# A minibinder for a Pseudomonadota enoyl-CoA hydratase

Target sequence: MEMRWGLVPDMAGYPLWRGNVRDDVLRKLVYTNAEFSGAEACAMGFATETSEDPLARAMGLAEEIAGKNPEAVRAAKRLSNQLADSTDERLLLTESEEQTRIIGKANQMEAVMAFMERRAPSFSD

Starting binder sequence: SLHFFAMAAKIILKARKKSEKAKTFEELKKVAEEAYEEIKKKGGEEEAKYLDPIYLLDLLVPH

Structure prediction before any mutation:
Amino acid sequence: MEMRWGLVPDMAGYPLWRGNVRDDVLRKLVYTNAEFSGAEACAMGFATETSEDPLARAMGLAEEIAGKNPEAVRAAKRLSNQLADSTDERLLLTESEEQTRIIGKANQMEAVMAFMERRAPSFSD
Amino acid sequence: SLHFFAMAAKIILKARKKSEKAKTFEELKKVAEEAYEEIKKKGGEEEAKYLDPIYLLDLLVPH
Repeated sequence: MEMRWGLVPDMAGYPLWRGNVRDDVLRKLVYTNAEFSGAEACAMGFATETSEDPLARAMGLAEEIAGKNPEAVRAAKRLSNQLADSTDERLLLTESEEQTRIIGKANQMEAVMAFMERRAPSFSD
Repeated sequence: SLHFFAMAAKIILKARKKSEKAKTFEELKKVAEEAYEEIKKKGGEEEAKYLDPIYLLDLLVPH
């Protein structure tokens, strides 16, 4: 749309796509305004999966994640959110800092103990 | 189409900002539900099935 008027397209999607869709694929699609199928979208990296009901699928995954150590889940989210804007050195340092916050804490010890005792873990938040 | 994914991305990014203010899982759930409904309304129900569930899941993960 914006290319029609000589403007840079409104590509609010770049923060979501830049690590998942190859740069050359994205440039070609943007420059040519190419159409593609849902199957092609998955192959190009716009999606990891499709679903008849993406919201219901997301809810099921969230329920599965709720059984994990919540501190580790939050740390993984923070690390993932930093990925595109961090240098390798900074990302490795942040990973070490996040791991230090988790190892030996009550929830991490509970995860280990629950596994060894063959029971469901009981996490505090 | 790229237009669908760009439109969907704008809605998801706005929803991420809303989710930062949420204090409960019910508030996160409402943000995710409202985002997906808007995507369906603007993109159509068939094309909305190509939205990766991970983008809605990310709204549901506590911060």

The structures and the changes in binding described here were all predicted by computer, and none was measured in the laboratory.

## 1. Binder position 61

The first candidate, with arginine in place of Val61, was predicted to bind worse than the starting sequence. Valine, in the loop after the binder's fourth helix, had rested against target Lys77 and hydrogen-bonded to it through its backbone. Arginine could not be placed with confidence. A positive charge beside a lysine may have been unwelcome, but that was only an inference. Valine was kept.

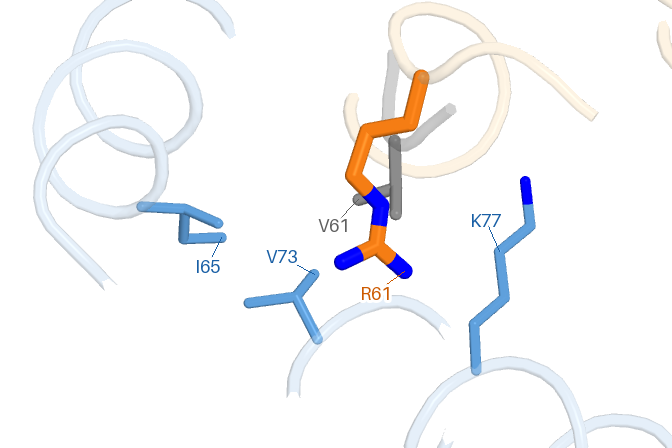
Arginine (orange) in place of binder Val61 (gray), with target Ile65, Val73 and Lys77 in blue. Throughout, dashed lines are the polar contacts of just the one model drawn; the text goes by what most predictions agree on, which may be fewer bonds.

## 2. Binder position 5

Proline in place of Phe5 was favored by the calculation. Phenylalanine, early in the first helix, had touched target Trp17, Phe36, Ala41 and Phe46. Proline kept only Trp17 and Phe46, while binder Ser1 gained backbone hydrogen bonds to target Ala34 and Glu35. Helices tolerate proline best near their beginning, and the compact ring may have let this end settle against the target. This candidate became the parent sequence.

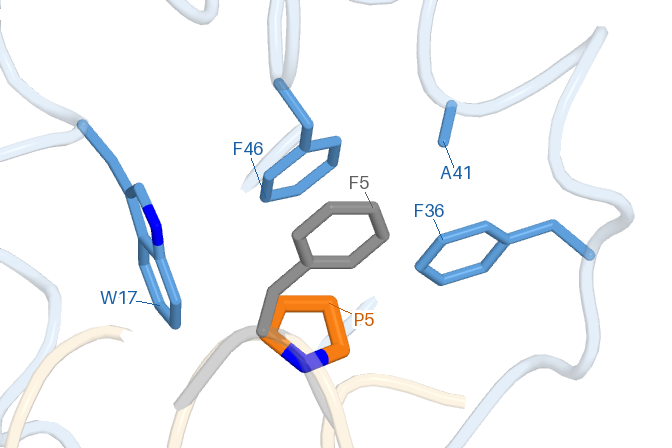
Proline in place of binder Phe5, with target Trp17, Phe36, Ala41 and Phe46.

## 3. Binder position 49

Histidine in place of Lys49 left predicted binding about the same. Both residues, in the third helix, touched target Glu52 and formed a backbone hydrogen bond with Ser51. Histidine added contact with Ser51 and a hydrogen bond to the Glu52 backbone, to no evident advantage. Lysine stayed.

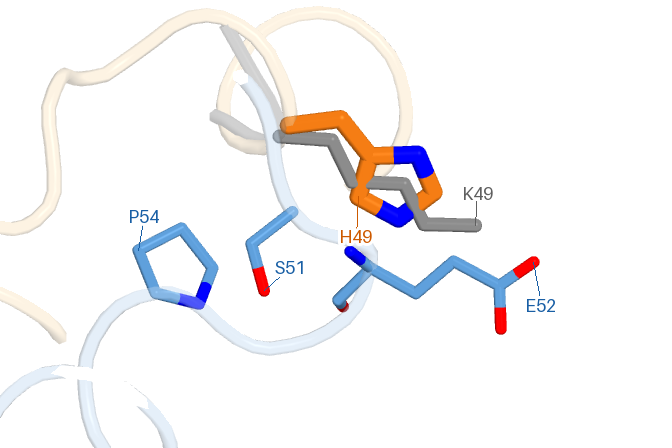
Histidine in place of binder Lys49, with target Ser51, Glu52 and Pro54.

## 4. Binder positions 2 and 16

With tryptophan in place of Leu2 and isoleucine in place of Arg16, the calculation showed no clear preference. Leucine had occupied a hydrophobic patch of target Trp17, Leu29, Val30, Phe36 and Phe46. Tryptophan lay elsewhere, along target Trp5 to Val8 and Glu35, with backbone hydrogen bonds to Arg4 and Gly6, and binder Ser1 lost its hydrogen bonds. The new contacts may have offset the lost ones. Binder position 16 only grazed target Leu16 with either side chain. Neither substitution was retained.

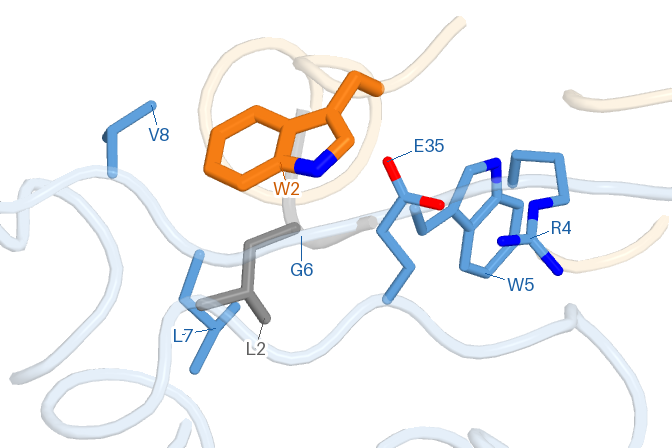
Tryptophan in place of binder Leu2, with the old binder laid onto the new pose and target Arg4 to Val8 and Glu35 drawn.

## 5. Binder position 1

A candidate with lysine in place of Ser1 was predicted to bind worse. Serine's backbone had bonded to target Ala34 and Glu35, whereas lysine merely brushed Trp5. Binder Leu2 also moved from target Trp17, Leu29 and Val30 toward Trp5, Gly6 and Glu35. The long side chain appeared to unseat this end of the binder, although a similar shift in candidate 4 had carried no net penalty. Serine was kept.

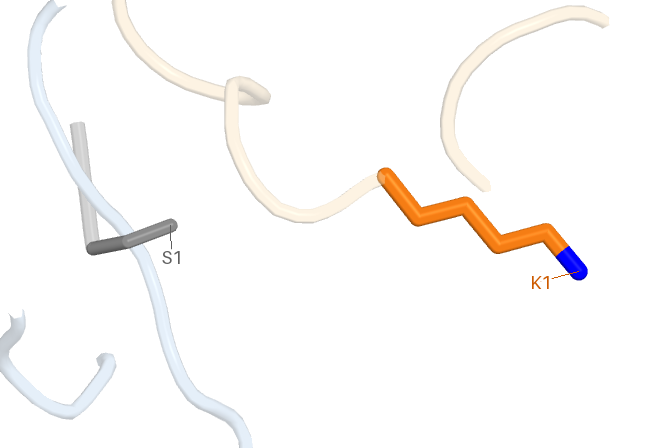
Lysine in place of binder Ser1, with the old binder laid onto the new pose and no target residue near enough to draw.

## 6. Binder positions 53 and 55

Valine in place of Pro53, together with tryptophan in place of Tyr55, was predicted to bind better. Both sites lay in the fourth helix. Valine kept proline's contacts with target Glu49, Pro54 and Arg57, added Thr50 and Ala58, and formed a backbone hydrogen bond with Glu49. Unlike proline, valine has an amide hydrogen to donate, which offered a plausible explanation.

Tryptophan stayed against target Leu16 but lacked tyrosine's hydrogen bonds to Asn20 and the Leu16 backbone. This candidate alone could not apportion the credit, and both substitutions entered the parent sequence.

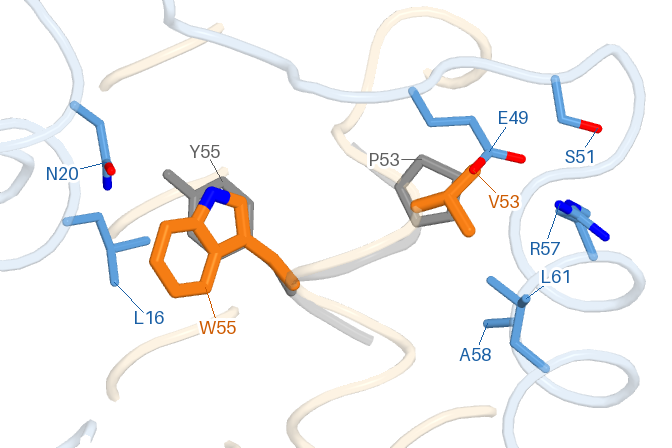
Valine and tryptophan in place of binder Pro53 and Tyr55, with target Leu16, Asn20, Glu49, Ser51, Arg57, Ala58 and Leu61.

## 7. Binder position 52

The calculation favored asparagine in place of Asp52, in the loop before the fourth helix. Aspartate had touched target Ala47 and Thr48 and bonded to the backbone of Thr48 and Glu49. Asparagine kept just the Ala47 contact and the Thr48 backbone bond, so added contacts did not explain the gain. A neutral amide may have been easier to shield from water than a carboxylate, particularly near the acidic Glu49. Asparagine was carried forward.

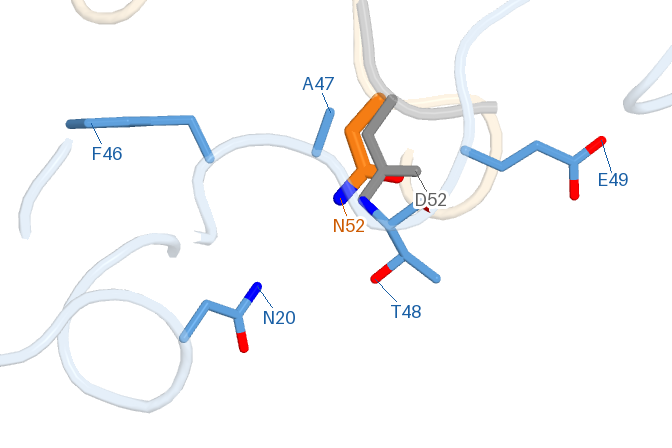
Asparagine in place of binder Asp52, with target Asn20 and Phe46 to Glu49.

## 8. Binder position 55

Restoring tyrosine in place of Trp55 made little difference to predicted binding. Either ring lay against target Leu16, and tyrosine regained its hydrogen bond to that residue's backbone. The tie suggested that Val53 had supplied most of the gain in candidate 6. The parent sequence kept tryptophan.

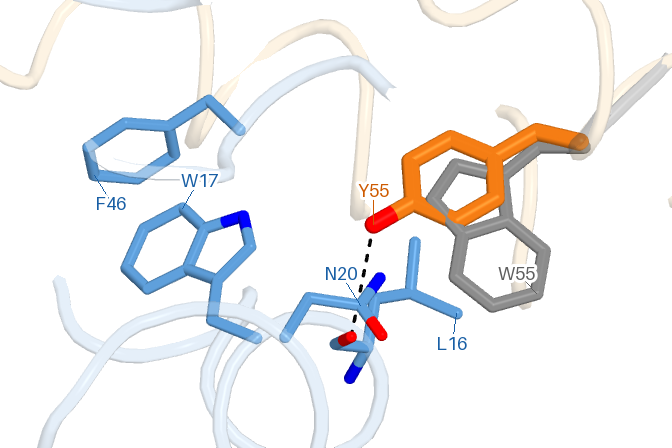
Tyrosine in place of binder Trp55, with target Leu16, Trp17, Asn20 and Phe46.

## 9. Binder positions 33 and 60

Aspartate in place of Glu33 and methionine in place of Leu60 were, as a pair, neither favored nor disfavored. The shorter acid in the second helix still reached target Leu55. Methionine, in the fourth, covered target Ala58, Met59 and Ala62 as leucine had. Each substitution preserved the chemical character of its site, and neither was adopted.

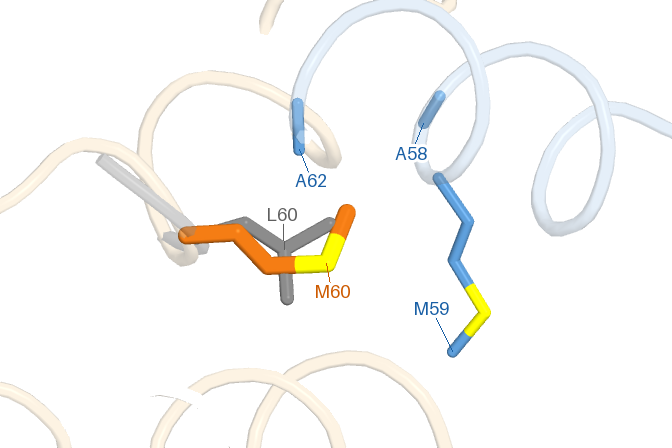
Methionine in place of binder Leu60, with target Ala58, Met59 and Ala62.

## 10. Binder position 61

With aspartate in place of Val61, the candidate was predicted to bind far worse. The backbone hydrogen bond to target Lys77 survived, but the packing against it disappeared and no salt bridge formed. Farther away, binder Asn52 and Val53 lost their hydrogen bonds to the backbone of target Thr48 and Glu49. Since both charges had now fared poorly here, the site seemed to prefer a nonpolar group against the lysine's hydrocarbon stem. Valine remained.

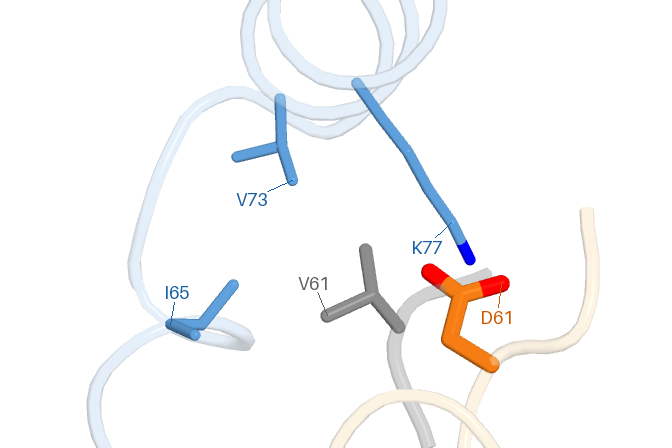
Aspartate in place of binder Val61, with target Ile65, Val73 and Lys77.

## 11. Binder positions 33 and 52

Glutamine in place of Glu33, combined with arginine in place of Asn52, was strongly disfavored by the calculation. Glutamine kept the contact with target Leu55. Arginine reached well beyond asparagine, touching target Asn20, Phe46 and Ala47 and bonding to Asn20, Thr48 and the Gly45 backbone. Meanwhile, binder Leu2 lost target Trp17, Leu29 and Val30. Crowding by arginine may have displaced the first helix, though neither substitution was tested alone. Both were discarded.

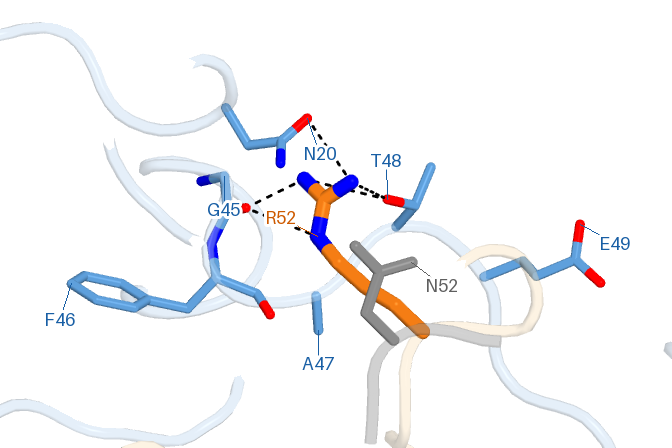
Arginine in place of binder Asn52, with target Asn20 and Gly45 to Glu49.

## 12. Binder position 2

Predicted binding was essentially unchanged by phenylalanine in place of Leu2. The ring occupied leucine's hydrophobic patch and also reached target Met11, but binder Ala6 and Ala9 lost contact with target Trp17 and Leu16, respectively. The patch apparently accommodated the larger group without rewarding it. Leucine stayed.

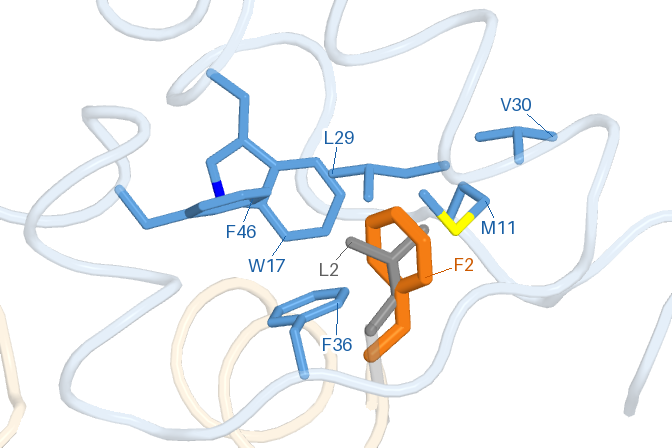
Phenylalanine in place of binder Leu2, with target Met11, Trp17, Leu29, Val30, Phe36 and Phe46.

## 13. Binder position 48

The candidate with leucine in place of Ala48 was predicted to bind about as well as the parent sequence. Alanine, in the third helix, had hardly reached target Pro54, and leucine only skimmed Pro54 and Ser51. A salt bridge between binder Lys49 and target Glu52 disappeared without apparent cost. The extra hydrocarbon had little to cover, and alanine was kept.

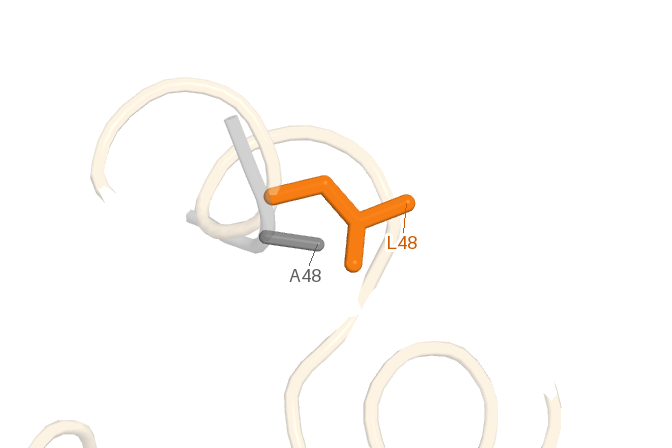
Leucine in place of binder Ala48, with no target residue near enough to draw.

## 14. Binder positions 52 and 57

Aspartate in place of Asn52 and isoleucine in place of Leu57 together gave much worse predicted binding. Aspartate made more hydrogen bonds than asparagine around target Thr48 and Glu49, yet candidate 7 had already shown it to be the less favored residue. In the fourth helix, leucine had reached target Leu61, Ala62 and Ile65, while isoleucine touched Ala58 and Leu61. Branching nearer the backbone may have shortened its reach and deepened the loss. The parent sequence was unchanged.

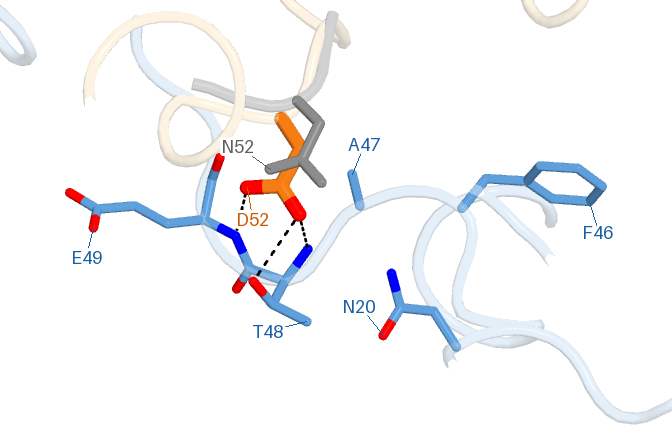
Aspartate in place of binder Asn52, with target Asn20 and Phe46 to Glu49.

## 15. Binder position 50

Phenylalanine in place of Tyr50 had no appreciable effect on predicted binding. Both rings, in the third helix, lay over target Gly38, whose lack of a side chain allows a close approach. The hydroxyl seemed dispensable, but removing it brought no benefit, so tyrosine stayed.

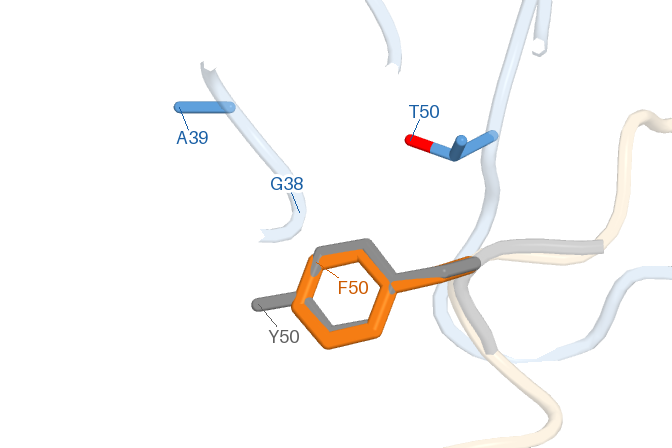
Phenylalanine in place of binder Tyr50, with target Gly38, Ala39 and Thr50.

## 16. Binder positions 2 and 3

The calculation rated phenylalanine in place of Leu2, with tyrosine in place of His3, about level with the parent sequence. Phenylalanine again filled the patch around target Trp17, this time extending to Leu26. Neither histidine nor tyrosine made a lasting contact with the target. Given the same outcome in candidate 12, Tyr3 appeared to add nothing. Neither substitution was kept.

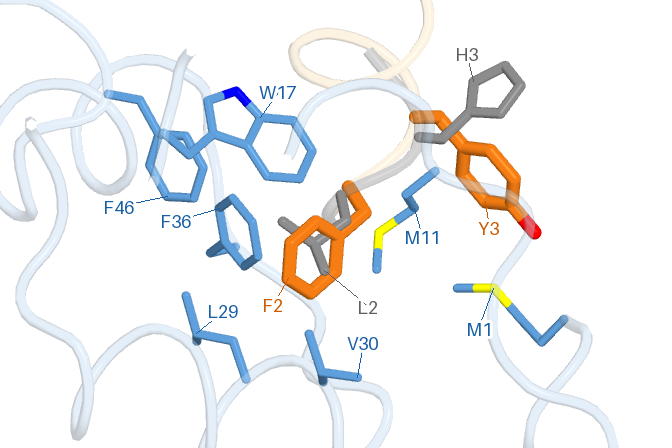
Phenylalanine and tyrosine in place of binder Leu2 and His3, with target Met1, Met11, Trp17, Leu29, Val30, Phe36 and Phe46.

## 17. Binder positions 54 and 57

Lysine in place of Ile54 and valine in place of Leu57 produced a candidate predicted to bind worse. Isoleucine had rested on target Thr48, whereas lysine scarcely reached Asn20. Valine, like isoleucine in candidate 14, touched target Ala58 and Leu61 but missed Ala62 and Ile65. Either loss of packing in the fourth helix could have been responsible, and both substitutions were dropped.

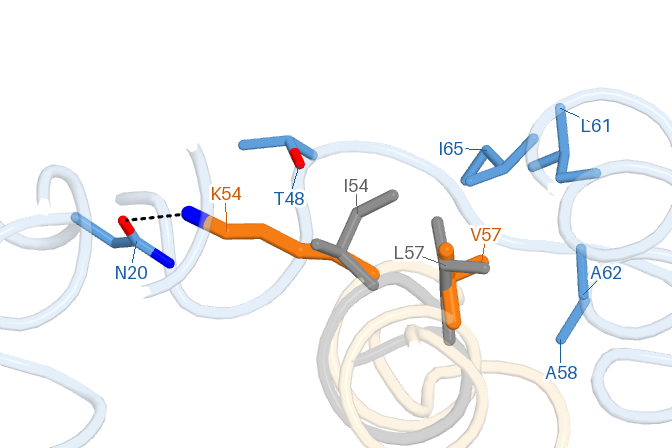
Lysine and valine in place of binder Ile54 and Leu57, with target Asn20, Thr48, Ala58, Leu61, Ala62 and Ile65.

## 18. Binder position 58

Tryptophan in place of Asp58 was disfavored by the calculation. It preserved this fourth-helix position's backbone hydrogen bond to target Lys77, added packing against Lys77 and Asn81, and bonded to Asn81. These contacts did not account for the outcome. Removing a negative charge near the lysine was one possible cause, although no salt bridge had been seen. Aspartate was retained.

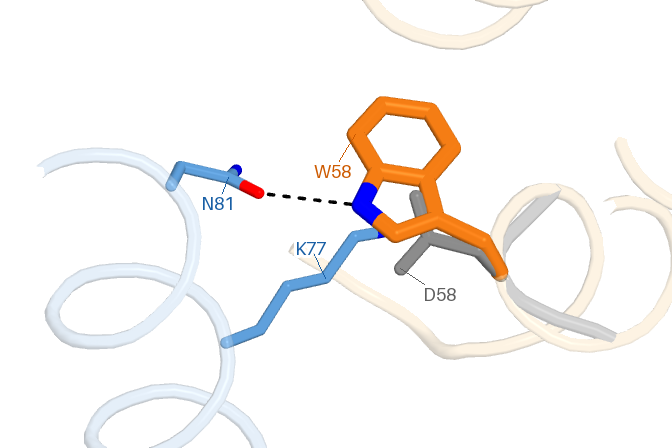
Tryptophan in place of binder Asp58, with target Lys77 and Asn81.

## 19. Binder position 32

With methionine in place of Ala32, predicted binding stayed about where it was. Alanine, in the second helix, had been almost out of reach of target Leu55. Methionine lay against both Leu55 and Met59, but binder Leu56 lost its own contact with target Leu55, so one nonpolar contact may simply have replaced another. Alanine was kept.

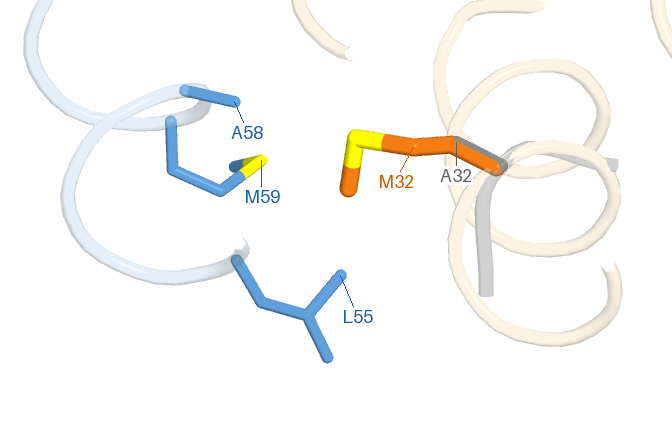
Methionine in place of binder Ala32, with target Leu55, Ala58 and Met59.

## The final design and the target's preferences

Candidate 7 was the best overall, carrying proline in place of Phe5, asparagine in place of Asp52, valine in place of Pro53 and tryptophan in place of Tyr55. It was predicted to bind far better than the starting design, with a confidently modelled interface.

Final binder sequence: SLHFPAMAAKIILKARKKSEKAKTFEELKKVAEEAYEEIKKKGGEEEAKYLNVIWLLDLLVPH

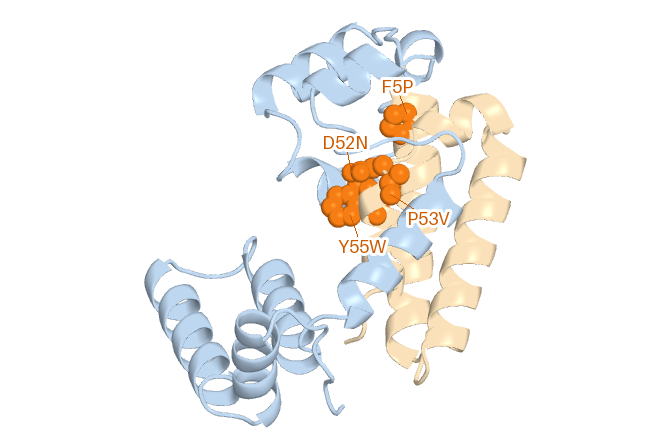
The final complex, with the target in pale blue, the binder in pale orange and the side chains that differ from the start as orange spheres.

At the binder's amino terminus, the predictions favored serine over lysine at position 1 and compact proline over phenylalanine at position 5. Leucine or phenylalanine at position 2 suited the hydrophobic patch around target Trp17, Phe36 and Phe46. Binder Ala9, Ile12 and Leu13 covered target Leu16 but were never varied, and either tryptophan or tyrosine at position 55 served against the same residue.

Along target Ala47 to Thr50, the predictions favored neutral asparagine at binder position 52 and valine, with its backbone free to hydrogen-bond, at position 53. They also supported keeping binder Ile54 against target Thr48 and binder Leu57 against target Leu61, Ala62 and Ile65, although those positions were changed only in pairs. Beside target Lys77, they favored binder Asp58 and a nonpolar Val61.

The changes to avoid, according to the calculation, were a charge of either sign at binder position 61, aspartate and probably arginine at 52, tryptophan at 58 and possibly branching near the backbone at 57. Substitutions at binder positions 3, 32, 48, 49, 50 and 60 brought no predicted gain, and additional contacts alone were a poor guide to what this target favored.